The target was a GWxTD domain-containing protein, or possibly one domain of it, from a Gemmatimonadota bacterium.

Target sequence: MKQRVARALLVLSALSRAAAAQRQVSQVRDRFADLPEARLDSLYGPLLYLMHPDERGVYPALSVSGKRDYLRRFWARRDPSPTTPQNEVEDGFYARVSEANRRFHEGGAGAIPGWRTDRGRIFISYGPPDDVLSRPQLGPTLPYEVWKYTRGRGRTVRKFCFVDLTRFGNYVLVYAADAAEASQPSWRQLLGREAYEQVLRF

Starting design, a 118-residue nanobody: QVQLQESGGGLVQAGGSLRLSCAGSGRISDIRIAAWFRQAPGKEREFVSSISLTDGSTVYRDSVKGRFTIARDNAANAVYLQMNSLKPEDTAVYYCAAYRRMERSLYWGQGTQVTVSS

In silico complex, binder last:
Amino acid sequence: MKQRVARALLVLSALSRAAAAQRQVSQVRDRFADLPEARLDSLYGPLLYLMHPDERGVYPALSVSGKRDYLRRFWARRDPSPTTPQNEVEDGFYARVSEANRRFHEGGAGAIPGWRTDRGRIFISYGPPDDVLSRPQLGPTLPYEVWKYTRGRGRTVRKFCFVDLTRFGNYVLVYAADAAEASQPSWRQLLGREAYEQVLRF
Amino acid sequence: QVQLQESGGGLVQAGGSLRLSCAGSGRISDIRIAAWFRQAPGKEREFVSSISLTDGSTVYRDSVKGRFTIARDNAANAVYLQMNSLKPEDTAVYYCAAYRRMERSLYWGQGTQVTVSS
Repeated sequence: MKQRVARALLVLSALSRAAAAQRQVSQVRDRFADLPEARLDSLYGPLLYLMHPDERGVYPALSVSGKRDYLRRFWARRDPSPTTPQNEVEDGFYARVSEANRRFHEGGAGAIPGWRTDRGRIFISYGPPDDVLSRPQLGPTLPYEVWKYTRGRGRTVRKFCFVDLTRFGNYVLVYAADAAEASQPSWRQLLGREAYEQVLRF
Repeated sequence: QVQLQESGGGLVQAGGSLRLSCAGSGRISDIRIAAWFRQAPGKEREFVSSISLTDGSTVYRDSVKGRFTIARDNAANAVYLQMNSLKPEDTAVYYCAAYRRMERSLYWGQGTQVTVSS
């Protein structure tokens, strides 16, 4: 009688520990579990920078559970190490989103989150630049920054020039070299000769 | 998608005033920055003034500060540049510019001539 009860209690205790361990592993791998819709939407927004055209337009119409499943599938398709609990591409992307929001937000009380700004977008898409030319001081030209990338696809140098149109840190992308981004047609006139020659030389 | 039209240029004697207007049409609801630039013959285009359409803050080139005022006219969907105490060195073609963040596009008007005679 006592041995049967003791074995039953041991089995119930082991099953309870196994269930708790399963839940813990699931939560570590799934950043989307139990998030409210507003949080899912905030994690969705920056994905527009990675999406193929045929992926666009589906997410907004989904239920909350459909949105959660969409985000899980999006990152599962992009996991270089499916046998590990972490998706390094997903983790790297959201780390860049978080840093962009910290560093590149714009505006006053109605602040534009950094991931929606031009500098934030380029940071999220390409990561931190290898070199930066910064001219933040007022002079005959508007303030500008040039971000240079010497690593990436191929061996070509990729550059982006951002201009502060308001002189209050509202940087807009006006020039892009060897990238998917388009330059503004009048970017040379916007910068002036000395500045755009410096951008090209950098 | 956005069209900008300057008006109000002309010939004026030194010490006089002009008011430039920049009217926007098309998809203008997303414009958050408007600016004035100018270009004198044989010179590069230079910044004159800007306004944030989000919080109303303004910036001026030092040589026009205190003489020029940029402001938004919400009723007309326009930005204007009030130019007082004009000098011959203010002679230029004046351009309106606006940035539409959703398209990531900078739009320019065709320009309006301002000539200040001594």

The site was mostly loops, combining hydrophobic target residues (I112, L165, F168) with charged and polar ones (E106, D118, R121, Q184). Numbering is sequential along each chain and follows no antibody scheme. All structures and binding effects described here were computed, not measured.

## Trial 1: R32Y

Binder R32, in CDR1, had no stable contact with the target. The R32Y mutation improved predicted binding and became the incumbent. The tyrosine lay against target I112 and N170 and hydrogen-bonded to N170, probably helping because it offered both a nonpolar ring and a hydroxyl.

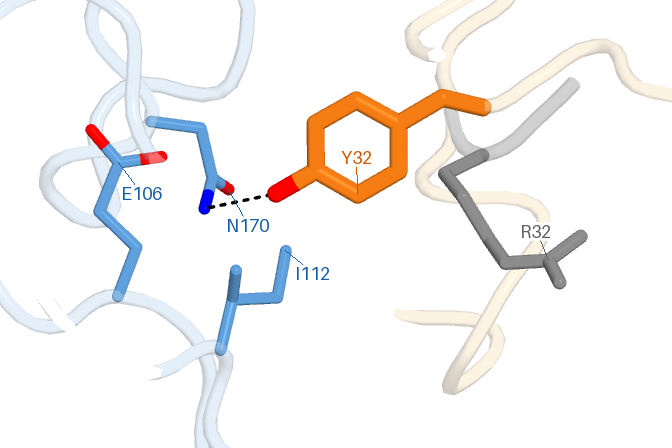
R32Y near target E106, I112 and N170, with the old side chain gray, the new one orange and target residues blue. Throughout, dashed lines are the polar contacts of just the one model drawn; the text goes by what most predictions agree on, which may be fewer bonds.

## Trial 2: R104F

Binder R104, in CDR3, lay against target R121 despite their like charges, and its backbone hydrogen-bonded to Q184. For the R104F variant, predicted binding strength shrank sharply. No reliable pose emerged, but a hydrophobic ring may suit this charged patch poorly.

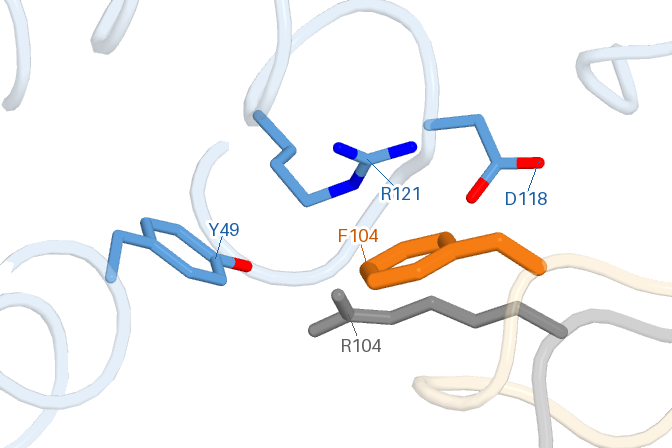
R104F near target Y49, D118 and R121.

## Trial 3: I33T, R104L, L106F

Binder I33 (CDR1) contacted target L165 and T166, R104 met R121 and Q184, and L106 (CDR3) touched Q184 and hydrogen-bonded to it through the backbone. Together, the three mutations appeared highly unfavorable to predicted binding. The complex could not be modelled confidently, and no single mutation could be blamed.

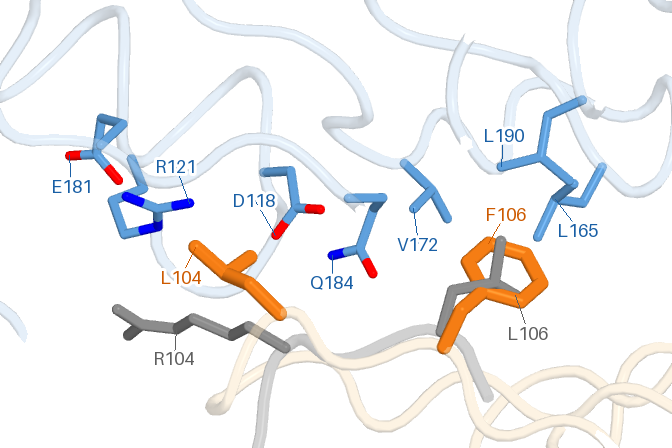
L106F and R104L near target R121, L165, V172 and Q184.

## Trial 4: S50G

Binder S50, in CDR2, hydrogen-bonded to the backbone of target L165. S50G left predicted binding about the same and was not kept. Glycine made no lasting contact, while binder T54 reached target I112 and binder D55 bonded to the backbone of target G108. Either the serine's bond mattered little or such gains offset its loss.

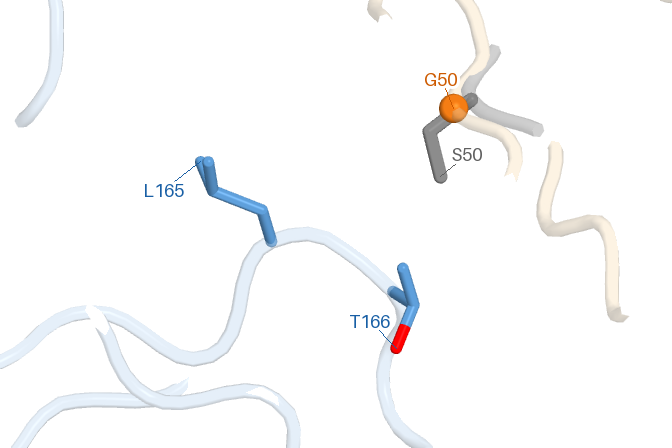
S50G near target L165 and T166.

## Trial 5: R104L

This mutation alone replaced the binder arginine beside target R121 and Q184. Predicted binding strength fell steeply, and no dependable pose was found. With both leucine and phenylalanine faring badly, the position seemed to need arginine's charge or polar reach, although its contacts did not show why.

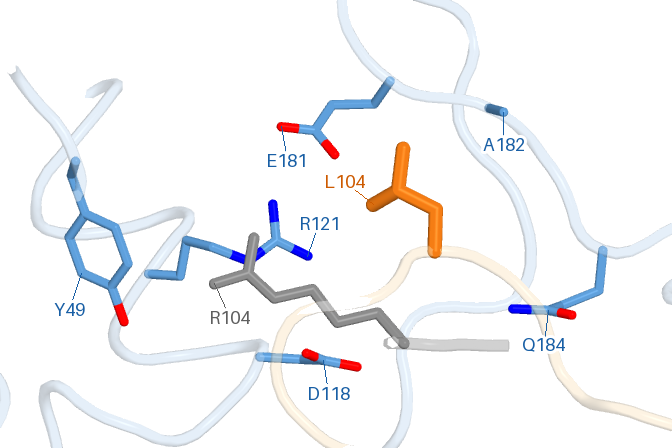
R104L near target D118, R121, E181 and Q184.

## Trial 6: S50V

Valine replaced the binder serine that bonded to the target's L165 backbone. In the incumbent, S50V was predicted to be very unfavorable to binding. The valine only grazed target L165 and T166, and a new salt bridge from binder R104 to target D118 did not compensate. Since glycine was tolerated, branched bulk was a likelier cause than the missing hydroxyl.

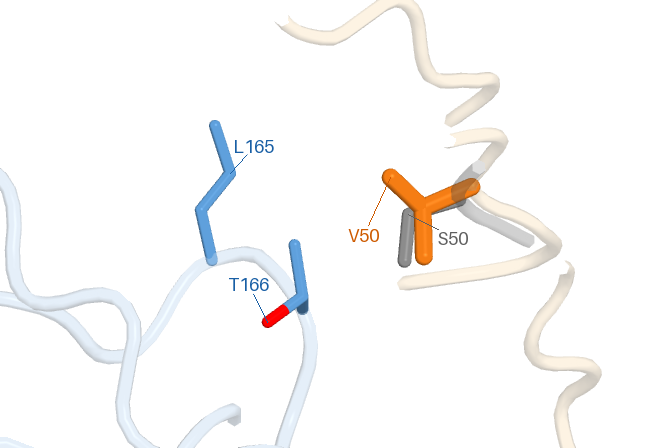
S50V near target L165 and T166.

## Trial 7: V59W, Y99I, S105Y

Binder V59 (CDR2) rested on target T166, R167 and F168. In CDR3, Y99 hydrogen-bonded to target D118 and contacted V172, while S105 brushed Q184. The result was much poorer predicted binding, with no trustworthy pose. Crowding by the larger rings or loss of the tyrosine's hydrogen bond could have contributed.

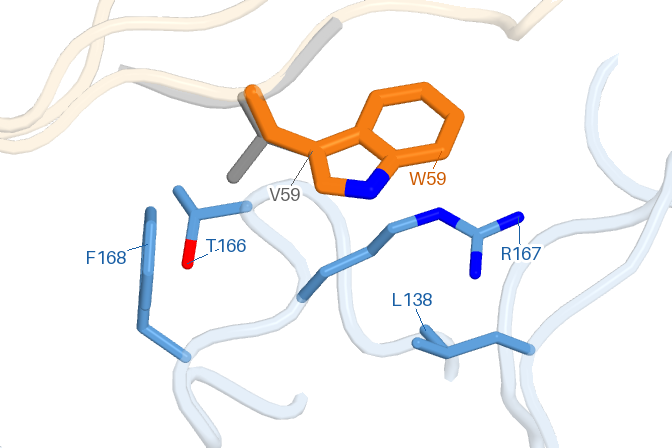
V59W near target T166, R167 and F168.

## Trial 8: R101Y

Binder R101, in CDR3, lightly touched target I112, R116 and T117. Predicted binding weakened for the R101Y variant. The ring settled against I112, but binder I33 lost target L165 and framework E44 lost its hydrogen bond to the target's R193 backbone. Such losses may have outweighed the gains.

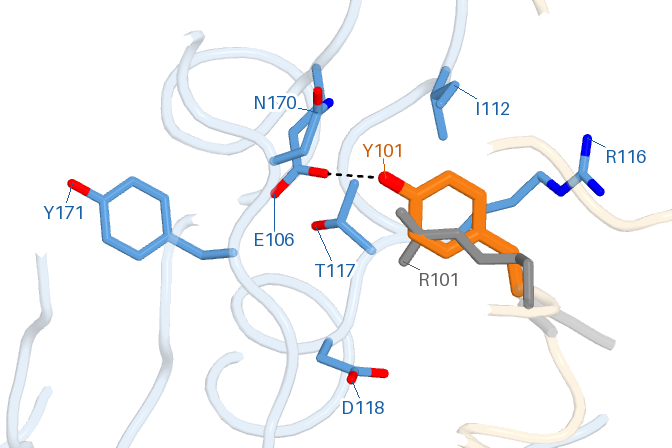
R101Y near target E106, I112, R116 and T117.

## Trial 9: S57D, Y99M, L106N

Binder S57 (CDR2) contacted target F168, Y99 engaged D118 and V172, and L106 met Q184. This combination seemed strongly unfavorable to computed binding and gave no credible pose. It put a charge beside an aromatic ring, removed a hydrogen-bonding hydroxyl and made a hydrophobic position polar, any of which might have hurt.

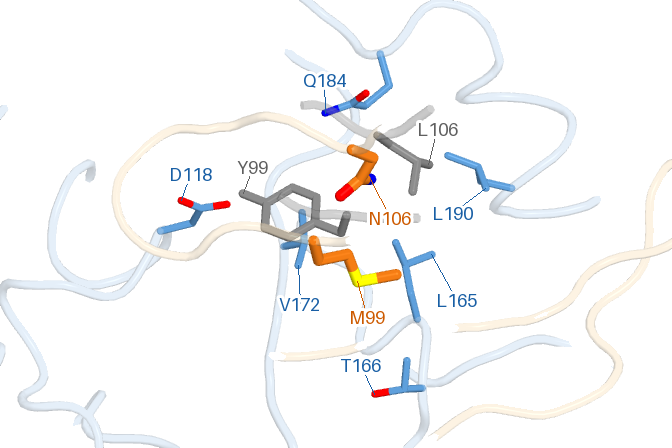
Y99M and L106N near target D118, V172 and Q184.

## Trial 10: R101Y, E103S, L106I

In CDR3, binder R101 skimmed target I112, R116 and T117, E103 had no persistent partner, and L106 met Q184. The three mutations gave poorer predicted binding. Y101 contacted target I112, S103 grazed D118 and R121, and I106 added V172 while retaining Q184. Binder S50 and W108 lost hydrogen bonds to the target backbone, a possible cost that could not be assigned to one mutation.

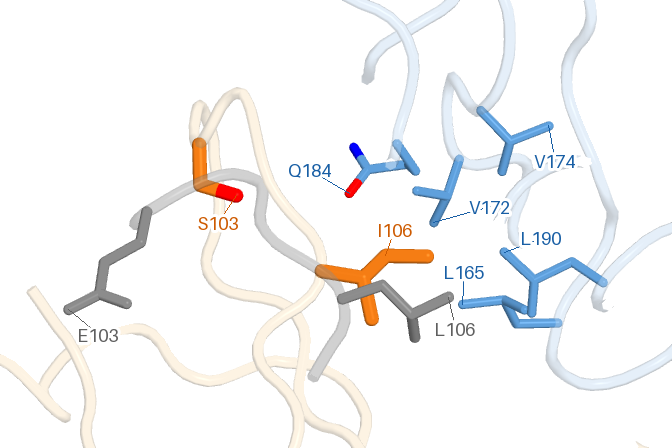
L106I and E103S near target L165, V172 and Q184.

## Trial 11: R101N

Asparagine replaced the binder arginine that loosely met target I112, R116 and T117. For this variant, modelled binding strength declined. N101 contacted I112 and hydrogen-bonded to R116, but the pose shifted, and binder I33, E44 and R45 lost target L165, R193 and Q189, respectively. The local gain apparently did not repay those losses.

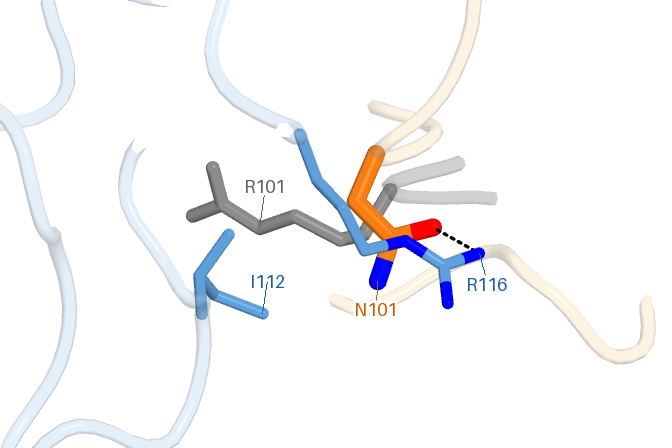
R101N near target I112 and R116, with the old binder superimposed on the new pose.

## Trial 12: Y32F, S50E, L106Y

Binder Y32 contacted target I112 and hydrogen-bonded to N170, S50 bonded to the L165 backbone, and L106 met Q184. The set proved highly unfavorable to predicted binding, and its pose remained uncertain. Glutamate would fit the idea that position 50 had little room, but the other mutations were equally untested alone.

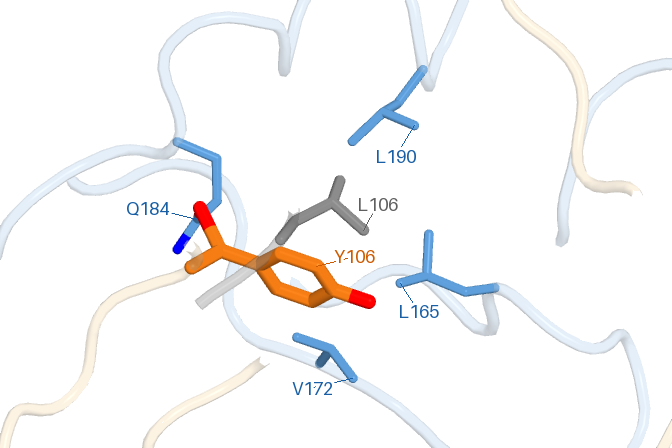
L106Y near target L165, V172, Q184 and L190.

## Trial 13: R101Y, M102G, L106I

Binder R101 lightly touched target I112, R116 and T117, its CDR3 neighbor M102 had no regular contact, and L106 met Q184. Predicted binding improved, and all three mutations entered the incumbent.

In a shifted pose, Y101 lay against target I112, R116 and T117, G102 made a backbone-to-backbone hydrogen bond with R116, and I106 still touched Q184. Binder D30 gained a salt bridge to R116, while Y32 lost its hydrogen bond to target N170. Because R101Y had fared worse alone and with E103S and L106I, glycine's flexibility may have let the loop seat the ring, although M102G was never isolated.

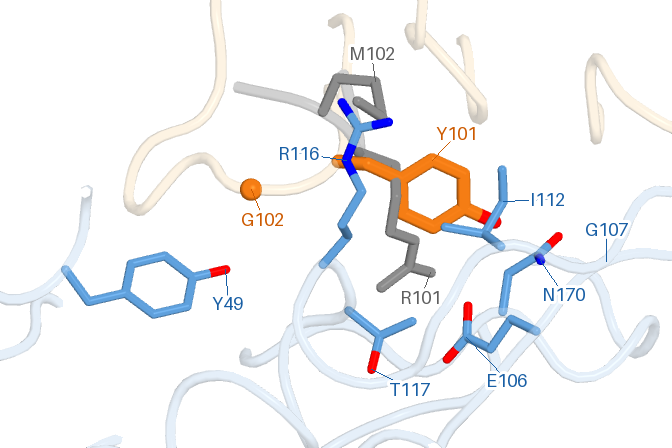
R101Y and M102G near target I112, R116 and T117, with the old binder superimposed on the new pose.

## Trial 14: D55S

Binder D55, in CDR2, rested against target F168. Predicted binding strength grew for D55S, which was carried forward. Serine kept the contact, and binder S57 gained both F168 and a hydrogen bond to the target's T166 backbone. A small neutral residue probably suited the aromatic ring better than a carboxylate.

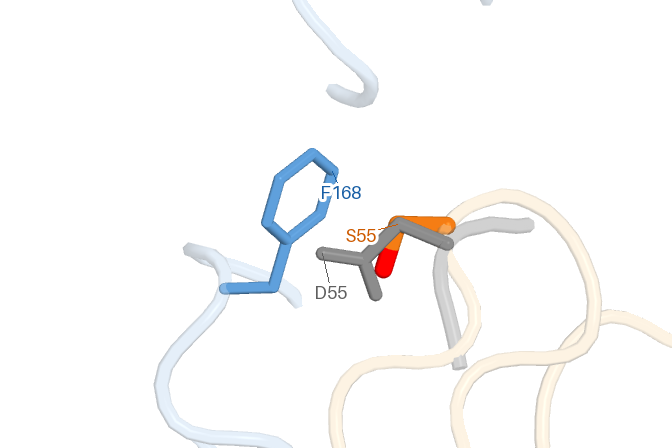
D55S near target F168.

## Trial 15: D30F

Binder D30, in CDR1, formed a salt bridge with target R116. D30F appeared favorable to predicted binding and joined the incumbent. The ring lay against R116, while binder Y32 regained target I112 and Y101 reached target E106. An aromatic face can pair well with arginine, and here it may have been worth more than the salt bridge.

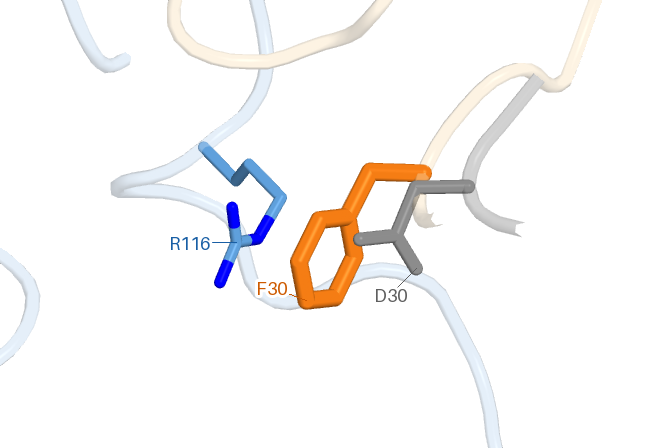
D30F near target R116.

## Trial 16: E103W

Binder E103 made only glancing contact with target D118 and R121. E103W gave poorer predicted binding and was not kept. Tryptophan reached target Y49 and R56, but the Y32 contact with target I112 and the Y101 contact with target E106 disappeared. Its bulk may have disturbed the neighboring loops.

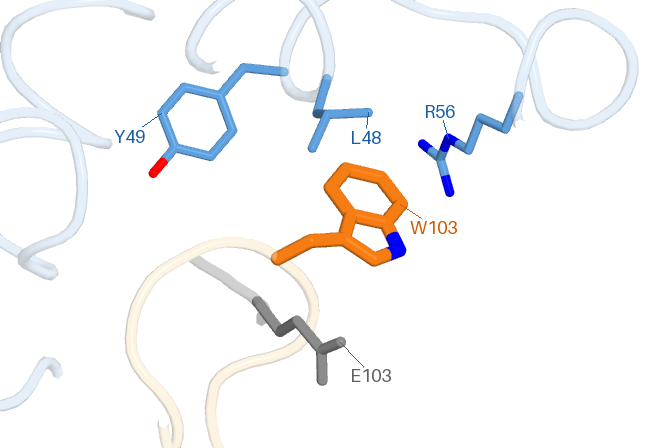
E103W near target L48, Y49 and R56.

## Final design

The best design, from trial 15, carried D30F, R32Y, D55S, R101Y, M102G and L106I. It had a confidently modelled interface and far better predicted binding than the start.

Final sequence: QVQLQESGGGLVQAGGSLRLSCAGSGRISFIYIAAWFRQAPGKEREFVSSISLTSGSTVYRDSVKGRFTIARDNAANAVYLQMNSLKPEDTAVYYCAAYRYGERSIYWGQGTQVTVSS

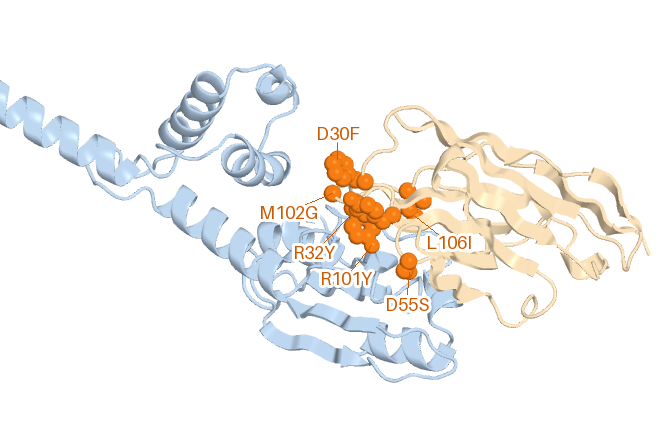
The final complex, with the target pale blue, the binder pale orange and side chains that differ from the start as orange spheres.

## What the predictions favored

The predictions favored aromatic binder residues at 30, 32 and 101 against target I112 and R116, with Y101 helping only in the company of G102 and I106. Along target L165 to F168, they favored small neutral residues at 50 and 55, with I33, S57 and V59 completing the contact. Binder Y99 and I106 met target Q184, and framework F37, E46 and F47 covered target S186, Q189 and L190. Binder R104, which finally formed a salt bridge with target E181, was best retained despite nearby R121.

The changes to avoid were hydrophobic replacements at 104, branched bulk at 50, tryptophan at 103, and tyrosine or asparagine at 101 on its own. Replacing Y99 also looked risky, though it was tested only in combinations.